# Substitutions in a minibinder against a jacalin-type lectin domain

Target, a jacalin-type lectin domain-containing protein from Pinidae (possibly one domain of it): MLNERLFYVSLSGMEGSSSQSRDFLITKLFGCAANGGEYFNSFITHSAEGGVVPRPEIKAYAALKNRPACEYHNYKPLGVSFCFENSILKAAHVYNGTHGFSVYKGDLPLGLRLNMKGQDIVRILGEPDDKMGGGRGGPISLAYKDKGMQINFIGSNWEDRDNEVDSITIHEPVET

Starting design, a 71-residue minibinder: QELTEEEIENEFAQLQLEYFAQQGNPPFPSFLRFLLKHWKEYKKKNPGSKMSLEEFFDLFIADYMKSPKKQ

Co-folded model of the target and the binder:
């Protein structure tokens, strides 16, 4: 009796690992409060995957002429940083193991993955709204404002099909 | 009078945030790291320079953004 129930539970557990339809989508975080709404806290707990939820490093920047005050909440062990303006989440930055962050392990929009190369990114996202960087041998970025995405690369060479992702910035889409 | 490395990083981060907000683009960490590297090299080569962080940023960002864009 116990062996049959244990075997059945084990199979159910392996099957149940699958498609728990609880969607923790980073794009659903926009508008969340900085002090942690239920969805935001659930997202962070899920991202910690049974580990201790890390305390974020918080970097605050005062308002300037062309932008409001903001705070960056850096969850380095989770590979993600959240930008809050007026205590409201406006953008997220996910890292590919760079800048002291671990590799972000969660889902990304449009089937993107951090281990994709430059050619894969352009194949999926198409022509960017803006191309930035490369001068002085600096790293390049592709902005997809109508999709709420910016892809930040490690390398500086626009012709390098194998340029690697440094980080991806995710924000609310902007009408063009 | 002399800024710490952390204070320099924070000032450049604020300048980056303002610049990219004007452009309608988010800032990105790889640019900040690249900027900091070049500031350190500049100061090493020009120890008597009176150039402010803001002046250096304005000149640096202009050159960084003028690259040929191929893709």
């Amino acid at each position: 009796m116990l062996n049959e129930r244990l075997f059945y539970v084990s199979l159910s557990g392996m099957e149940g690992s699958s498609s728990q339809s609880r969607d923790f989508l980073i794009t659903k975080l926009f508008g969340c409060a900085a002090n942690g709404g239920e969805y935001f806290n659930s997202f962070i707990t899920h991202s910690a995957e049974g580990g201790v939820v890390p305390r974020p490093e918080i970097k605050a920047y005062a308002a300037l002429k062309n932008r409001p005050a903001c705070e960056y909440h850096n969850y380095k062990p989770l590979g993600v940083s959240f930008c809050f303006e007026n205590s409201i989440l406006k953008a997220a930055h996910v890292y590919n193991g760079t800048h002291g962050f671990s590799v972000y392990k969660g889902d990304l929009p449009l089937g993107l993955r951090l281990n994709m190369k430059g050619q894969d990114i352009v194949r999926i996202l198409g022509e960017p709204d803006d191309k930035m960087g490369g001068g002085r041998g600096g790293p390049i970025s592709l902005a997809y404002k109508d999709k709420g995405m910016q892809i930040n690369f490690i390398g500086s060479n626009w012709e390098d099909r194998d340029n690697e992702v440094d980080s991806i910035t995710i924000h609310e889409p902007v009408e063009t | 009078q002399e800024l710490t490395e952390e204070e320099i990083e924070n000032e450049f981060a604020q300048l980056q945030l303002e610049y990219f907000a004007q452009q309608g683009n988010p800032p990105f960490p790889s640019f900040l790291r690249f900027l900091l590297k070049h500031w350190k090299e500049y100061k090493k080569k020009n120890p008597g320079s009176k150039m402010s962080l803001e002046e250096f940023f304005d000149l640096f960002i202009a050159d960084y953004m003028k690259s040929p864009k191929k893709q």

All structures and binding effects here are model predictions, and experiments might show something different.

The site spans target strands and neighbouring loops. Binder helix 1 lies against target Y61, Y72 and the L64–R67 loop, and the following binder loop crosses target M132, Q150 and T169. Helices 2 and 3 meet the target's glycine-rich G133–P139 loop. The starting design is the first running best.

## Round 1: A13M/S67G

With A13M/S67G, the modelled interaction gets stronger. In helix 1, binder A13 touches only target Y61, whereas methionine also reaches Y72. In the binder's tail, G67 gives up the serine's hydrogen bond to the target G133 backbone. Better coverage of the aromatic rings by a flexible, nonpolar side chain is a plausible cause, though neither substitution is tested alone. Both are carried forward.

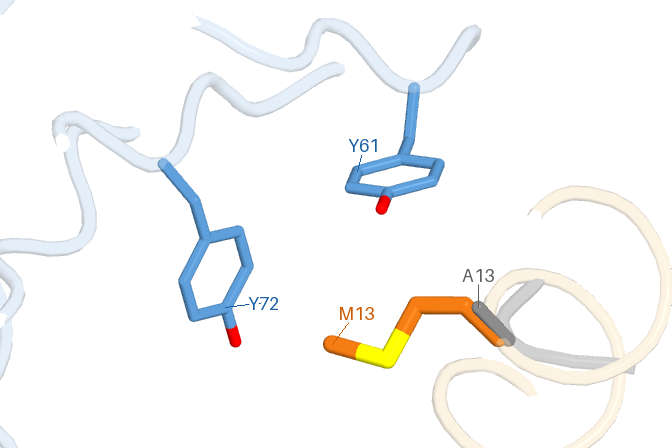
A13M beside target Y61 and Y72, with the old side chain gray, the new one orange and target residues blue. Only one of the repeated predictions is pictured each time, with dashes for its possible hydrogen bonds; a bond that most other predictions lack is treated as absent in the text.

## Round 2: N10L/E18N/N25H/K70R

N10L/E18N/N25H/K70R leaves the modelled interface about as good as before, and the running best stands. Binder L10 still touches target Y61, and N18 preserves the glutamate's contact with target L64 and its hydrogen bonding to N66. Binder H25 keeps the hydrogen bond to target D130 but loses the one to K145, while R70 has no stable partner. The new residues largely do the work of the old, which may explain the tie.

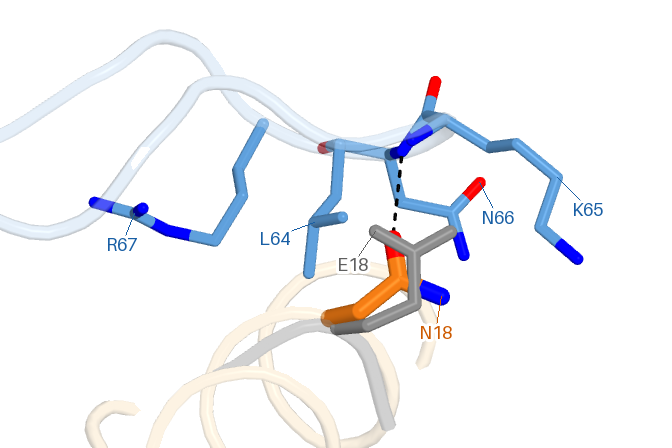
E18N with target L64, K65, N66 and R67.

## Round 3: Y64T/M65E

The modelled interface deteriorates with Y64T/M65E, and the pair is dropped. In helix 3, binder Y64 rests against target G133, G138 and P139 and hydrogen bonds to that loop's backbone, but threonine touches only G137. Binder E65 loses the methionine's nonpolar contact with target M132, and binder F34, F60 and D63 no longer lie against target R136. Either the missing ring or the new charge could be responsible.

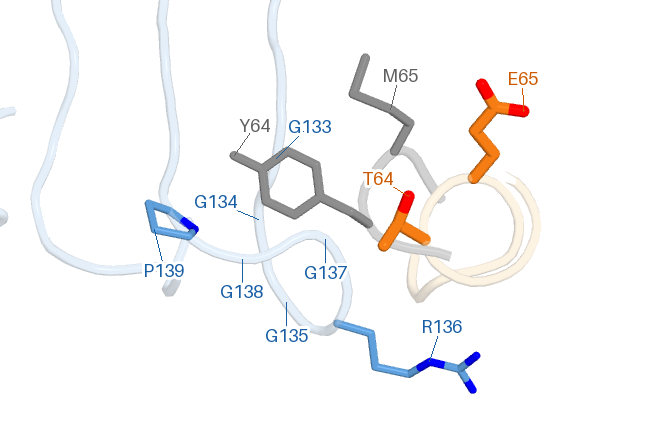
Y64T/M65E along the target loop from G133 to P139.

## Round 4: E9Y/G24Y/N25Y/G67N

E9Y/G24Y/N25Y/G67N makes the modelled interaction far weaker and is discarded. In the running best, binder N25 hydrogen bonds to target D130 and K145, while binder E9 and G24 graze target K59 and K145, respectively. The variant cannot be placed reliably, so its contacts are unknown. Adjacent tyrosines might crowd or reshape the binder loop, but that is conjecture.

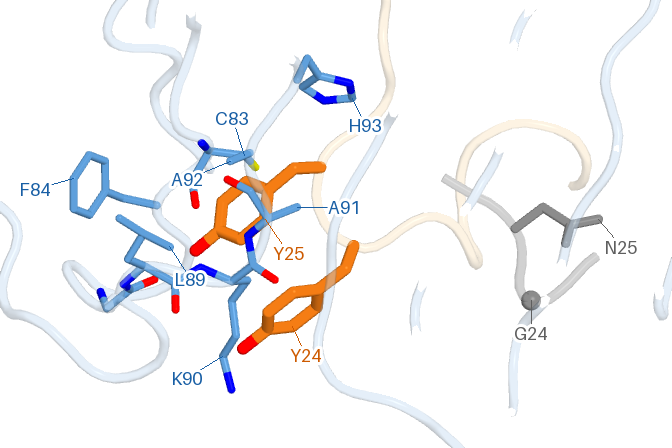
G24Y/N25Y with the variant laid onto the earlier design's pose, showing target C83, F84 and I88 through H93.

## Round 5: L17V/E18K/M65L/K70Q

After L17V/E18K/M65L/K70Q, the modelled interface deteriorates sharply, so none is kept. Binder L17 sits among target Y61, R67 and Y72, and the shorter valine holds none of them. Binder K18 loses the hydrogen bonds to target N66 and brings a positive charge near target R67. Binder L65 still meets target M132, and Q70 gives up only marginal contacts. Lost packing and charge repulsion in helix 1 are therefore the likelier causes.

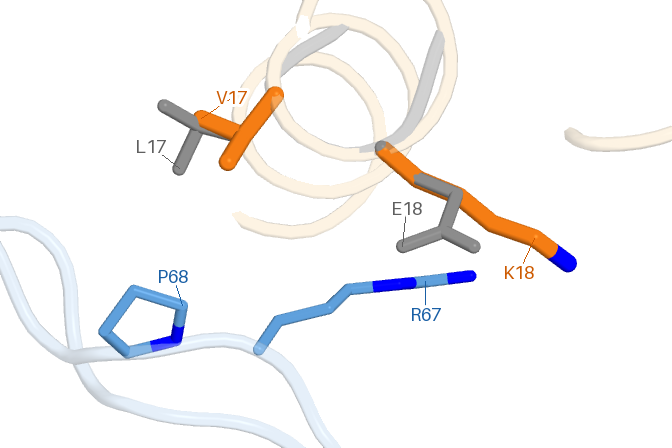
L17V/E18K near target R67 and P68, with the old binder laid onto the new pose.

## Round 6: F34Y/K70N

F34Y/K70N weakens the modelled interaction and is not adopted. In helix 2, binder Y34 keeps the phenylalanine's contacts with target R136 through P139 and adds hydrogen bonds to the R136 and G138 backbone. Binder N70 makes no lasting contact. Elsewhere, binder Q23 loses its backbone hydrogen bond to target K145, and binder F28 leaves target M132. The local contacts do not explain the result, although a hydroxyl must shed water to bond at an interface and may bring no net gain.

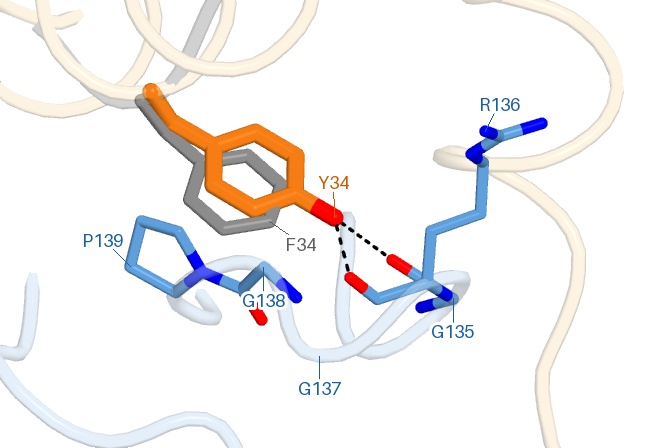
F34Y beside target G135 through P139.

## Round 7: P68G

With P68G, the modelled interaction is essentially unchanged, and the running best retains proline. In the binder's tail, P68 leans on target W158, whereas glycine forms a backbone-to-backbone hydrogen bond with target G133. Binder G67 and Q71 take up contacts with W158, suggesting that the tail can rearrange to compensate.

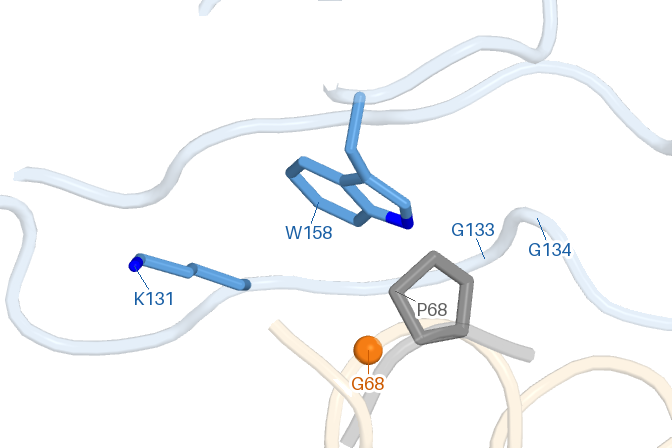
P68G with target K131, G133, G134 and W158.

## Round 8: F34N

F34N alone gives a far weaker modelled interaction and is rejected. The binder's phenylalanine covers target R136 through P139, but asparagine touches only P139. The pose shifts, and even in helix 1, binder Q14 and L17 lose target Y61 and Y72, respectively. Glycines leave their backbone exposed to a flat ring, and that fit appears to help position the whole binder.

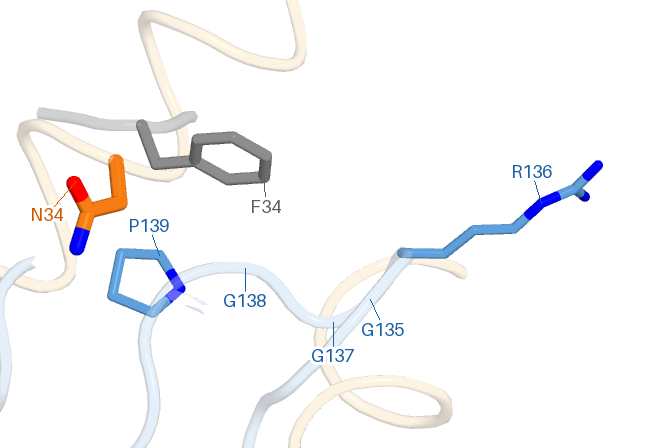
F34N at the target loop from G135 to P139.

## Round 9: Q14S/E18Y/P26N/F34E

Q14S/E18Y/P26N/F34E brings a large deterioration in the modelled interface, and the running best stays. Binder S14 only brushes target Y61, and Y18 trades hydrogen bonds to target N66 for contact with K65 and R67. Binder N26 keeps target T169 and bonds through its backbone to Q150. Binder E34, like N34, retains only target P139. That loss could account for much of the outcome, though the helix 1 substitutions may contribute.

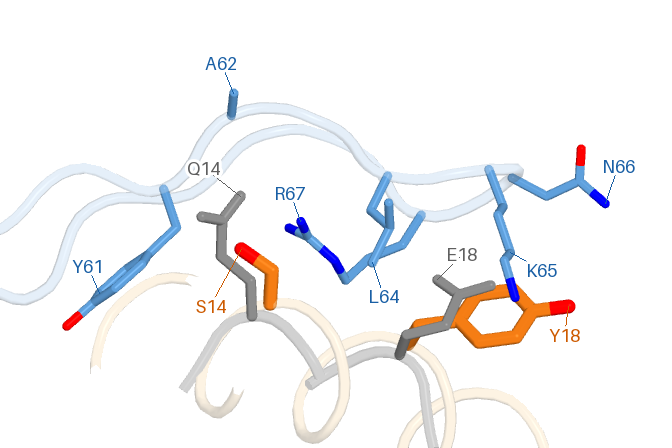
Q14S/E18Y with target Y61, A62 and L64 through R67.

## Round 10: E18T

The modelled interaction gets weaker with E18T, which is not kept. The binder's threonine touches target R67 but loses L64 and N66. Contacts also change along helix 1: binder E9 and N10 gain hydrogen bonds, while Q14 loses target Y61 and L17 loses both Y61 and Y72. A short, branched side chain seems less able than glutamate or asparagine to engage this target loop.

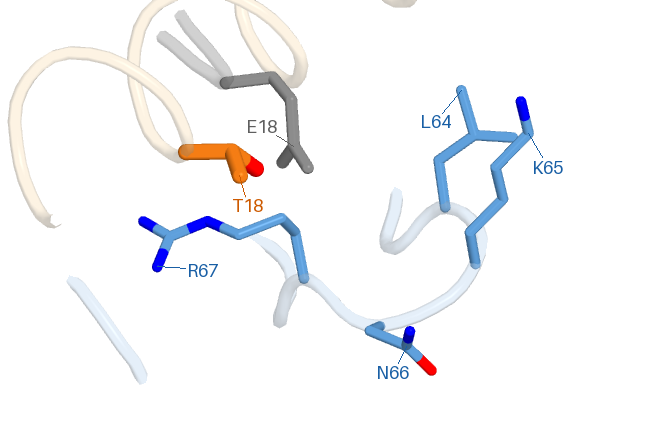
E18T beside target L64 through R67.

## Round 11: N10D/E18T/P27A/R33A

Under N10D/E18T/P27A/R33A, the modelled interface deteriorates, and the set is dropped. Binder D10 gains a salt bridge to target K59, but T18 again fails to hold target N66. Binder A33 keeps little of the arginine's contact with target H99, and position 27 remains peripheral. E18T is unfavorable by itself, so this round says little about the other substitutions.

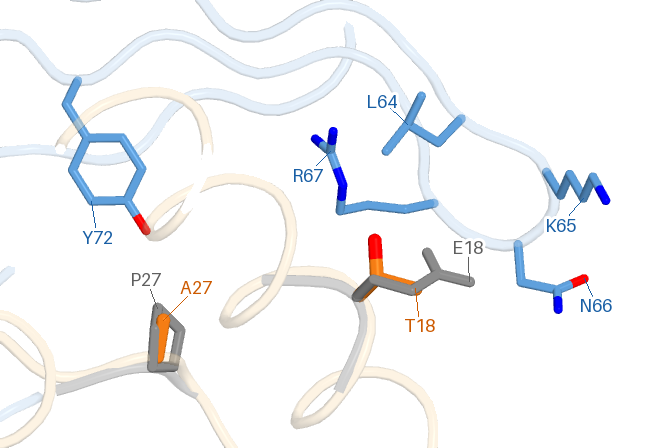
E18T/P27A with target L64 through R67 and Y72.

## Round 12: P29D/Y64F

P29D/Y64F makes no clear difference to the modelled interaction and is not carried forward. Binder D29 hydrogen bonds to target Y95, but loses H99 and approaches the like charge of D166. Binder F64 settles against target M132, G133 and S141, with a backbone hydrogen bond to G133. Together with round 3, this suggests that the ring matters more than its hydroxyl. Binder E18 also loses its hydrogen bonds to target N66, so those bonds alone cannot explain the preferences at position 18.

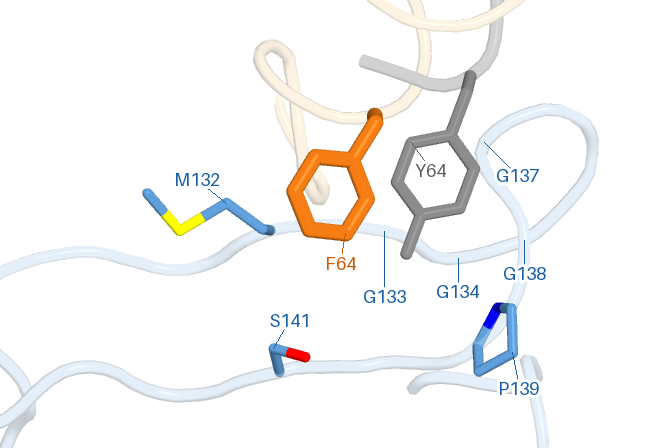
Y64F among target M132 through G134, G137 through P139, and S141.

## Round 13: P26E

P26E improves the modelled interface and joins the running best. In the binder loop, proline touches target Q150 and T169. Glutamate keeps T169, reaches target H171 and forms a backbone hydrogen bond to Q150. That bond also appears with proline or asparagine in variants that bring no gain, so the longer reach to H171, whose polar ring can suit a carboxylate, is the more likely advantage.

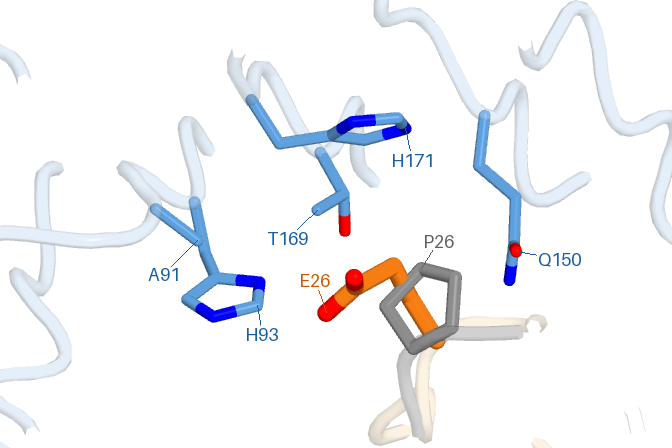
P26E with target A91, H93, Q150, T169 and H171.

## Round 14: Q14E/F28S/S30A/D63E

With Q14E/F28S/S30A/D63E, the modelled interaction gets stronger, and all four enter the running best. Binder E14 stays on target Y61, and S28 keeps target N152 while losing S141. Binder A30 retains target P139 and adds contact with D166, including a backbone hydrogen bond. Binder E63 loses the salt bridge to target R136. Smaller residues at 28 and 30 may let the start of helix 2 sit closer, but no single substitution can be credited.

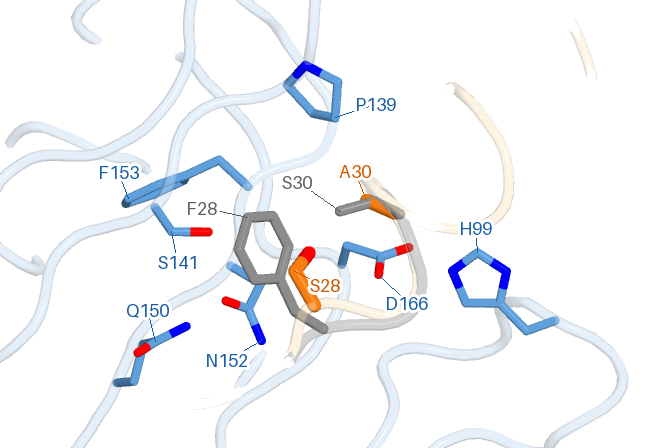
F28S/S30A with target residues including P139, S141, N152 and D166.

## Round 15: E9D/F34L/H38Y/K70L

E9D/F34L/H38Y/K70L yields a weaker modelled interaction and is set aside. Binder L34 only skims target G138 and P139, where phenylalanine covers G137 through P139. Binder position 9 stays marginal, position 38 stays off the interface, and L70 gains target W158. Loss of the ring is the likeliest cause, suggesting that hydrophobicity alone is insufficient at position 34.

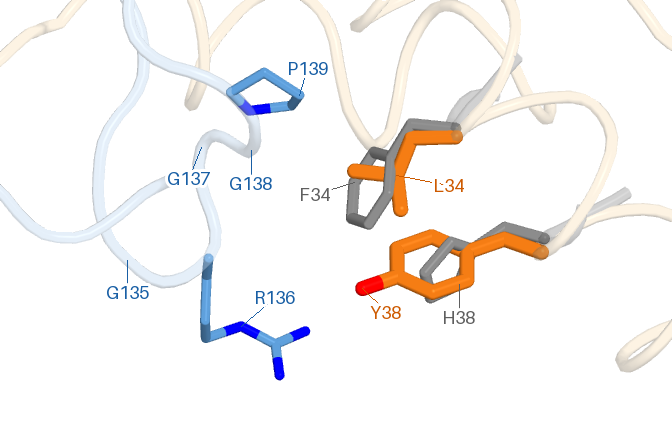
F34L/H38Y with target G135 through P139.

## Final design and target preferences

The best design overall comes from round 14 and carries A13M/Q14E/P26E/F28S/S30A/D63E/S67G. Its modelled interface is far better than the starting one and is predicted with confidence.

Final design: QELTEEEIENEFMELQLEYFAQQGNEPSPAFLRFLLKHWKEYKKKNPGSKMSLEEFFDLFIAEYMKGPKKQ

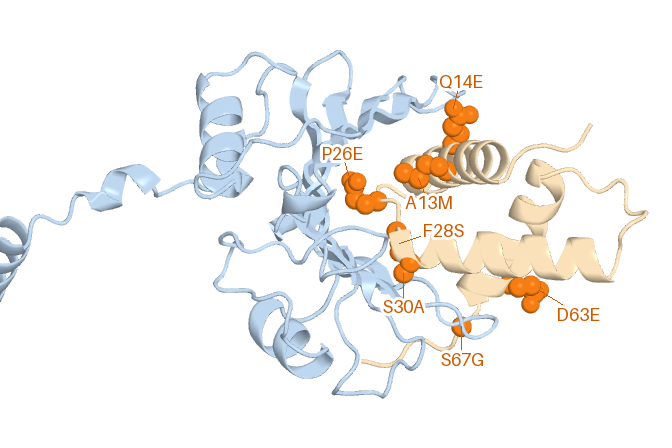
The final complex, with the target pale blue, the binder pale orange and side chains that differ from the start as orange spheres.

In helix 1, the predictions favor sizeable nonpolar side chains, M13 and L17, over target Y61 and Y72. Binder position 18 suits glutamate or asparagine against target L64 and N66. In the middle of the binder, they favor glutamate at 26, reaching target H171, and, less certainly, small residues at 28 and 30 near target N152 and D166. The target's glycine-rich loop is best matched by phenylalanine at binder position 34 and an aromatic ring at 64, with a nonpolar residue at 65 beside target M132.

The predictions argue most directly against asparagine at 34 and threonine at 18. Combined substitutions also caution against the other tested replacements of F34, a shorter side chain at 17, lysine or tyrosine at 18, tyrosines at 24 and 25, and threonine at 64 paired with glutamate at 65. Overall, they favor preserving coverage of the target's tyrosines and glycine-rich loop over adding isolated hydrogen bonds or salt bridges.